The target was a DUF6968 family protein from Luteibacter. Its binding site combined a helical surface with the loops running toward its C-terminus, and the binder was a nanobody.

Target sequence: MDNLMELGRVIASRSFESERGSIELLIGLPRPYDDGTDYFCPFQLRGIGDEKVRSAGGVDALQALILGIDRAAMYLSGTPEVRDGRLTFLGNLGIGFGPPTP

Starting nanobody: QVQLVESGGGLVQAGGSLRLACIASGRTFSSYFMAWFRQAPGKEREFVAAISPSGASAYYGESVKGRFTISRDNAKNTVYLQMNRLKPEDTAVYFCAAVSPYYQFSPGNGGGLFWGQGTQVTVSS

The predicted pose of the binder on its target:
């Protein structure tokens, strides 16, 4: 079952470099679900992986945004480009954002 | 948390070899960049080597290139440092370190998030 989601209005982005070219993370404007109870924050990675729009949910727009950013970080950090040490931001290894390290 | 325990240090004659191991506890070992640093008495801590989470990329300090090899076994939560053609100048306490992919770092910047206790390597002439 395909569950297609639109990115919508982009509110923030970050570009990374890899040996194969530029990679871009796009964070979309948090929006309410159709039932109007919770929010979701869409995000997309372009230039890496399958380029599908993904999201995280929250009880309001702020929580959805925070969790969306964290989920984007976790997804990106799991890619071969990051795990192999081939992705940089501002010339450094590591993606520069994500949930607190334990 | 990640806890790191080094082993394999000791006394060796110049020209000899040693292999250090660092065993990590924690579910997230395979997500971390792992590194070795060393500190000789009276000197600042020096970057030795680092390895990417998958093990595909390795980075070395200039003083050890061609003599030392870093590797990792993610199934055993272990990172290794093979040290060949040892010199008296390699005498130091060697520390294992872990760095999260969520942080920005350059291999030479010495920014370990978690540190082991260290293991002494002494190279006699």
């Amino acid at each position: 079952m395909d569950n297609l989601m639109e990115l919508g209005r982009v509110i923030a982005s970050r570009s990374f470099e890899s040996e194969r070219g530029s990679i871009e993370l796009l964070i979309g404007l948090p929006r309410p679900y159709d039932d109007g109870t919770d929010y979701f924050c869409p995000f997309q990675l372009r230039g890496i992986g399958d380029e599908k729009v993904r999201s995280a949910g929250g009880v309001d727009a702020l929580q959805a945004l925070i969790l969306g950013i964290d989920r984007a970080a976790m997804y990106l950090s799991g890619t071969p480009e990051v795990r192999d040490g081939r992705l940089t931001f501002l010339g450094n290894l590591g993606i520069g954002f994500g949930p607190p390290t334990p | 948390q990640v806890q790191l325990v080094e082993s394999g240090g000791g006394l060796v004659q110049a020209g000899g070899s040693l292999r250090l191991a660092c065993i990590a506890s924690g579910r997230t070992f395979s997500s971390y960049f792992m590194a070795w640093f060393r500190q000789a008495p009276g000197k600042e801590r020096e970057f030795v080597a680092a390895i990417s989470p998958s093990g595909a990329s390795a980075y070395y300090g200039e003083s050890v290139k061609g003599r030392f090899t870093i590797s990792r076994d993610n199934a055993k939560n272990t990172v290794y440092l093979q040290m060949n053609r040892l010199k008296p100048e390699d005498t130091a306490v060697y520390f294992c370190a872990a760095v999260s992919p969520y942080y920005q770092f350059s291999p030479g910047n010495g920014g370990g998030l978690f540190w082991g206790q260290g293991t002494q390597v002494t190279v006699s002439s």

Every structure and outcome here was computed, and none was measured. Residues are numbered sequentially along each chain, with no antibody scheme.

The first trial made two CDR2 changes, S54Q and Y59F. Binder S54 had hydrogen-bonded to target R83 and D84, and binder Y59 to the backbone of target G85. The variant was predicted to be a severely compromised binder. It found no reliable placement, so I could not read a cause from contacts.

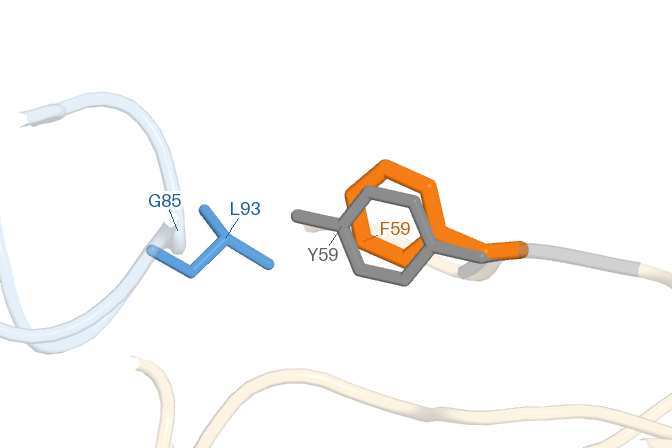
Y59F near target G85 and L93, overlaid on the earlier pose, with the old side chain gray, the new orange and the target blue. Here and below, any dashes link polar atoms that lie close in one sampled model; the text counts only contacts that most of the models share.

Next came F33Y, Y102S and P107V. Binder F33 and P107 had touched target L93, while Y102, in CDR3, had nestled between target A73, M74 and S77 and the loop around target F97. With these changes, the complex was expected to be far less stable. No dependable pose emerged; losing the ring at 102 was one possible cause.

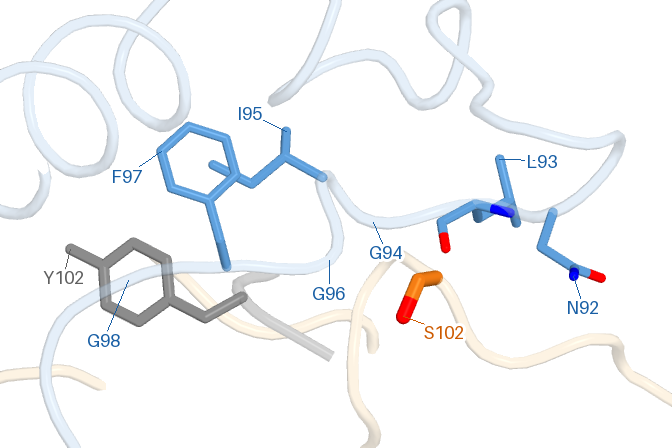
Y102S, overlaid on the earlier pose, beside target N92 through G98.

The third trial combined S31N, P53I and S106N. The proline had rested against target R83, and the serines had only grazed target R83 and N92, respectively. Relative to the start, predicted affinity rose, and this became the current lead. Binder N31 and the I53 backbone now hydrogen-bonded to target R83, and binder N106 to target N92. The asparagines' longer reach plausibly contributed.

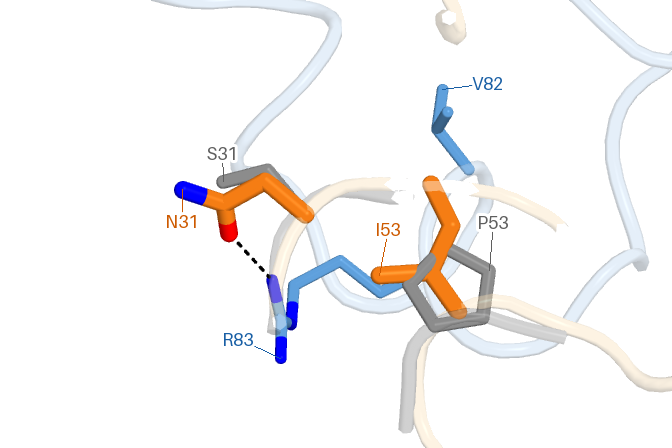
P53I and S31N beside target V82 and R83.

Then came Y103G and G108N. The tyrosine had merely brushed target L93 through G96 and T101, and the glycine had no lasting contact. The pair was predicted to tighten binding and joined the current lead. Binder G103 made backbone hydrogen bonds with target I95 and G96, while binder N108 stayed unengaged. Shedding bulk may have let the two backbones meet.

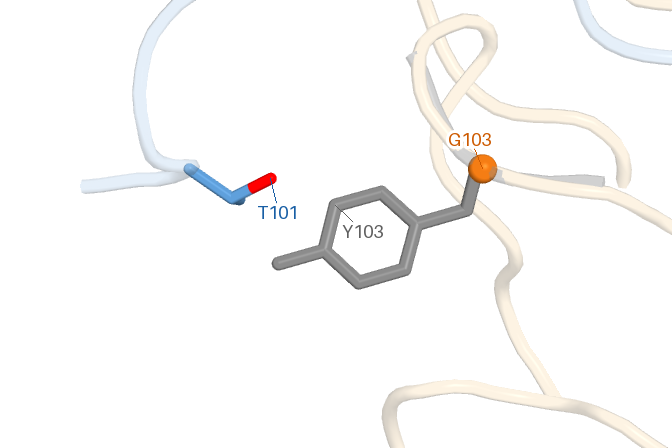
Y103G with target T101.

S52L and G103F followed. Binder S52 had hydrogen-bonded to the backbone of target D84, and binder G103 held those new backbone bonds. Given both changes, expected binding was greatly diminished. The binder had no convincing pose, perhaps because large hydrophobic side chains crowded close polar contacts.

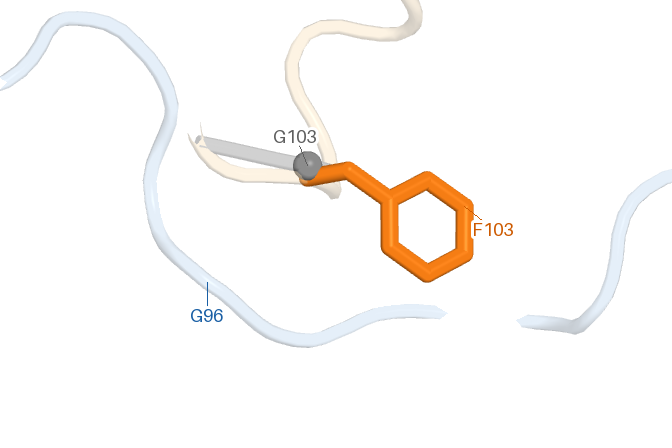
G103F with target G96.

The sixth trial paired Y32F with Q104M. The tyrosine had touched target T101, and the glutamine had hydrogen-bonded to target N92 and G94. As modelled, the variant was about equivalent to the current lead, which stayed. Binder F32 kept its contact, and M104 gave up the hydrogen bonds but added packing against target L90, possibly an even trade.

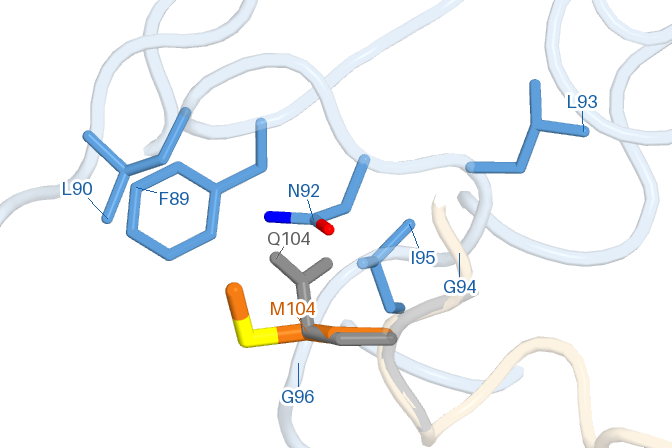
Q104M among target F89, L90 and N92 through G96.

Next were S54T, Y102F and F105L, at residues that had engaged target R83 and D84, the pocket beside target M74, and target L93, respectively. With them, the complex was predicted to be less stable. Most contacts survived, but packing against target D84 and I95 lessened, and hydrogen bonds to target N92 disappeared. Several small losses of fit may have added up.

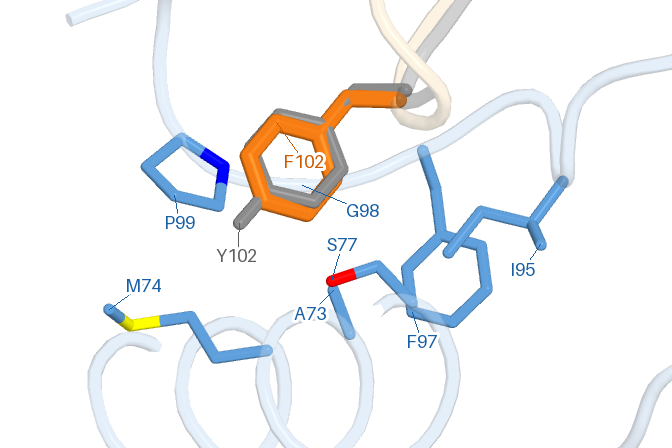
Y102F among target A73, M74, S77, I95 and F97 through P99.

The eighth trial made P101I and F105V. The proline had lain against target S77 and the phenylalanine against target L93, both also pairing with the target's backbone. Against the current lead, computed affinity fell sharply. Yet both backbone bonds persisted, and binder I101 even reached target V82. The contacts did not explain so large a drop; lost proline rigidity or aromatic surface might.

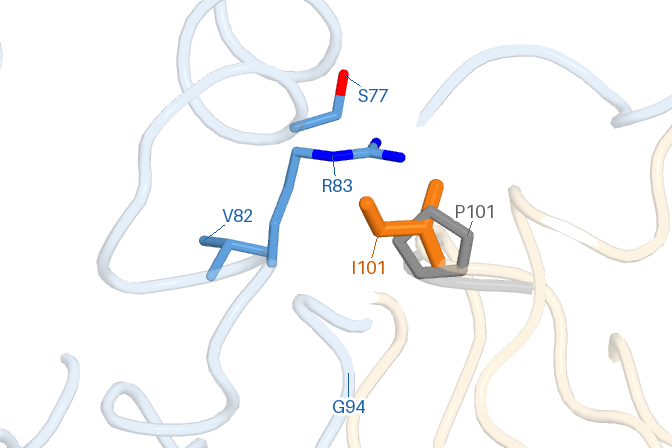
P101I near target S77, V82, R83 and G94.

Y59F then returned alongside Y102H. Binder Y59 had bonded to target G85, and binder Y102 had filled its pocket. The prediction left binding about as tight, and the current lead stood. Binder F59 lost its hydrogen bond, while H102 left target M74 but bonded to target S77 and P99, perhaps compensating. This also cast suspicion on S54Q in the first trial.

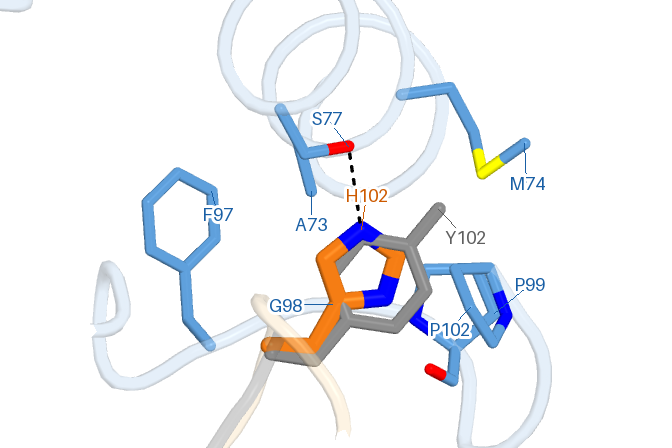
Y102H among target A73, M74, S77, F97 through P99, and P102.

The tenth trial brought G111A and L113F. The glycine had made no persistent contact, and the leucine had skimmed target T101. Given these changes, expected binding improved, and both entered the current lead. Neither new residue held onto the target, so contacts offered no explanation. An effect on the shape of CDR3 was conceivable.

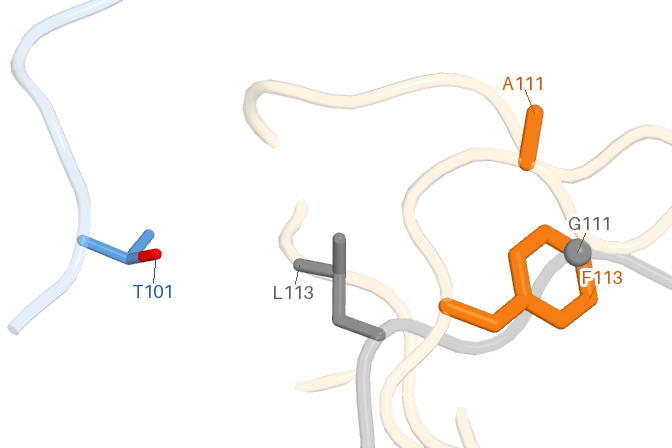
L113F and G111A with target T101.

Next, Y59W and Y102F replaced the tyrosines facing target G85 and the pocket by target M74. This variant behaved, in the prediction, much like the current lead and was not adopted. Binder W59 packed against target G85 and L93 without the hydrogen bond, and binder F102 kept the tyrosine's contacts. Apparently the rings mattered more than their hydroxyls.

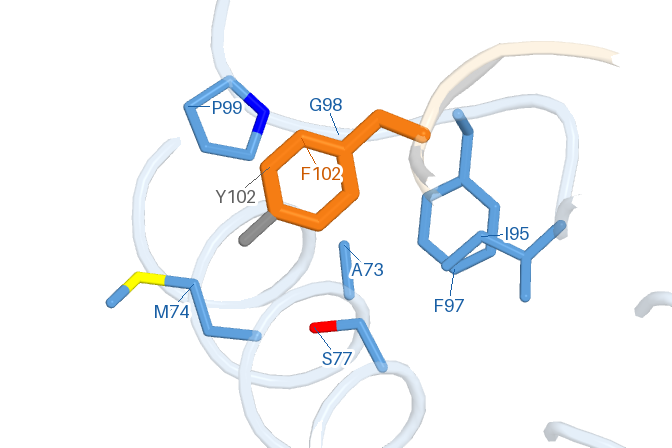
Y102F beside target A73, M74, S77, I95 and F97 through P99.

The twelfth trial combined F33V, Y59L and F105H. All three original rings had leaned on target L93. With these replacements, the modelled complex was much less stable. No trustworthy pose remained, suggesting that the exposed leucine needed its aromatic surround, though no single ring's role was isolated.

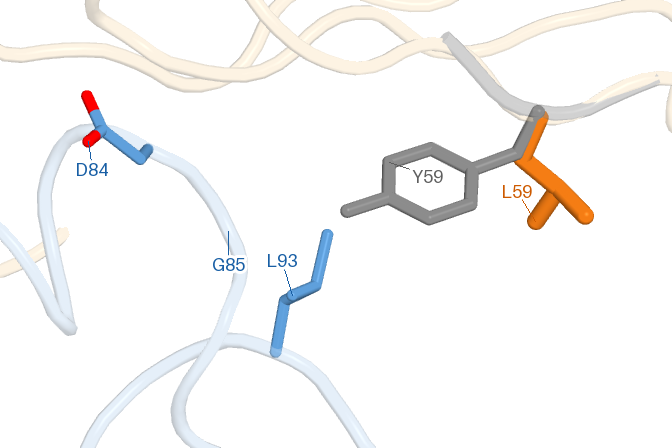
Y59L, overlaid on the earlier pose, near target D84, G85 and L93.

Then came N31Q and P107I. The asparagine had hydrogen-bonded to target R83, while the proline by now had no regular partner. Compared with the current lead, predicted affinity dropped steeply. Binder Q31 lost the bond, and I107 only grazed target L93. An extra methylene may have misplaced the amide, or removing proline may have loosened CDR3.

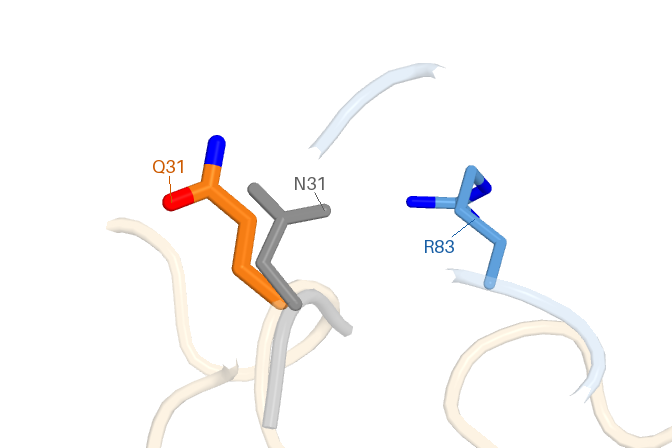
N31Q with target R83.

S52K and S57E altered two serines that had both hydrogen-bonded to the backbone of target D84. The binder was predicted to hold far less tightly. Both bonds vanished, although binder K52 still touched target D84. Long charged side chains probably could not reproduce those short links, and the glutamate may also have been repelled by the aspartate.

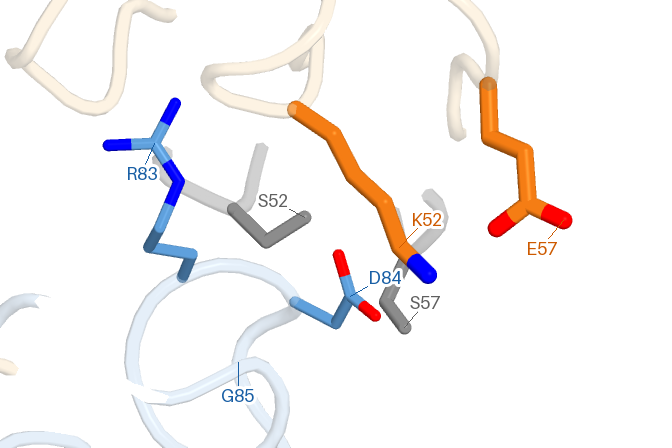
S52K and S57E beside target R83, D84 and G85.

The fifteenth trial made R27I and S54W. The arginine had touched target P102, and the serine had bonded to target R83 and D84. Given this pair, expected binding was much diminished. Binder I27 scarcely reached target P102, and binder W54 gained target P80 but lost the serine's side-chain hydrogen bonds. Extra packing seemingly could not cover the losses.

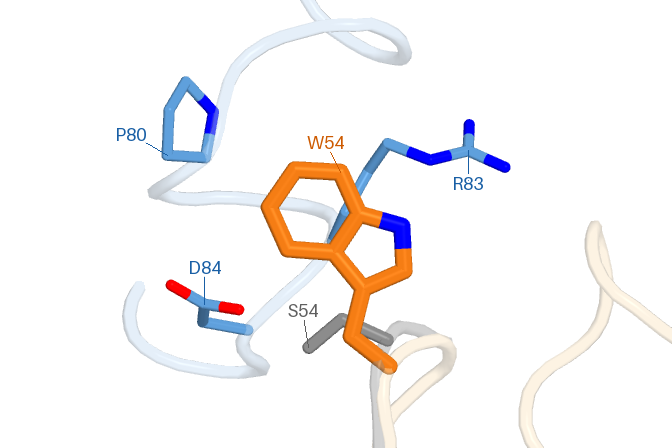
S54W near target P80, R83 and D84.

S54G, S100M and G103R came next. Binder S54 had bonded to target R83 and D84, binder S100 had brushed target T101, and binder G103 had paired with target I95 and G96. The variant was modelled as a heavily compromised binder. The methionine packed against target T101, but the hydrogen bonds at binder 54 and 103 were gone, plausibly through a missing hydroxyl and renewed crowding.

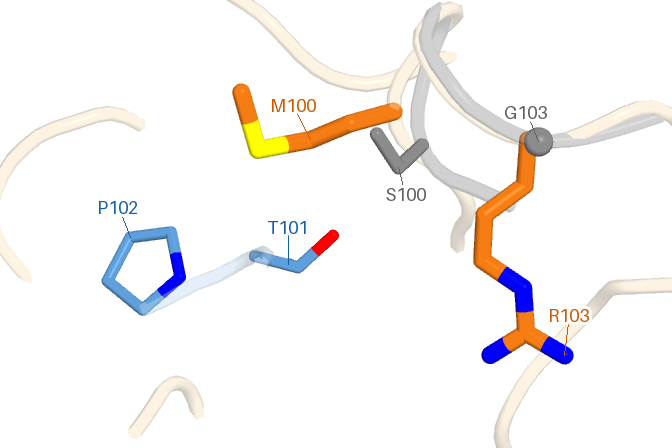
G103R and S100M with target T101 and P102.

The best design overall therefore came from the tenth trial. It carried S31N, P53I, Y103G, S106N, G108N, G111A and L113F, and was predicted to bind far better than the start.

Final nanobody: QVQLVESGGGLVQAGGSLRLACIASGRTFSNYFMAWFRQAPGKEREFVAAISISGASAYYGESVKGRFTISRDNAKNTVYLQMNRLKPEDTAVYFCAAVSPYGQFNPNNGAGFFWGQGTQVTVSS

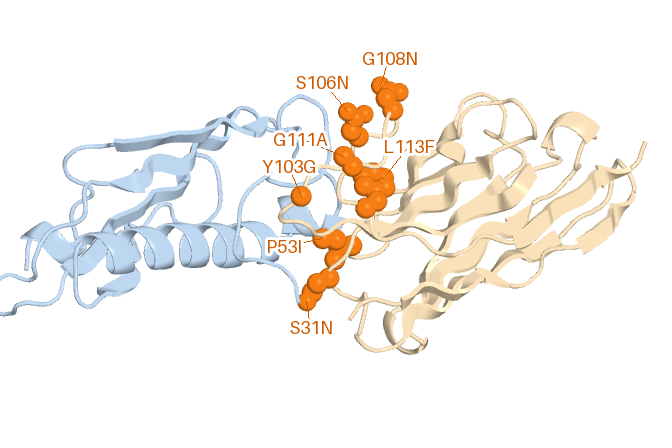
The final complex, with the target pale blue, the binder pale orange and the changed side chains as orange spheres.

So what did this target want? Around target R83 and D84, the predictions favored short hydrogen-bonding side chains: asparagine at binder 31 and serines at 52, 54 and 57, with isoleucine at 53 packing alongside. Around target L93, they favored aromatic rings at binder 33, 59 and 105. Along target I95 to F97, they favored backbone pairing, with proline at binder 101, glycine at 103, and a pocket-filling ring at 102, where tyrosine, phenylalanine and histidine all appeared in comparable designs.

Because the changes came in groups, these preferences remained inferences. Still, the predictions went against designs that put bulk or charge in place of those CDR2 serines, restored a large side chain at binder 103, or stripped the rings from the pocket and from around target L93.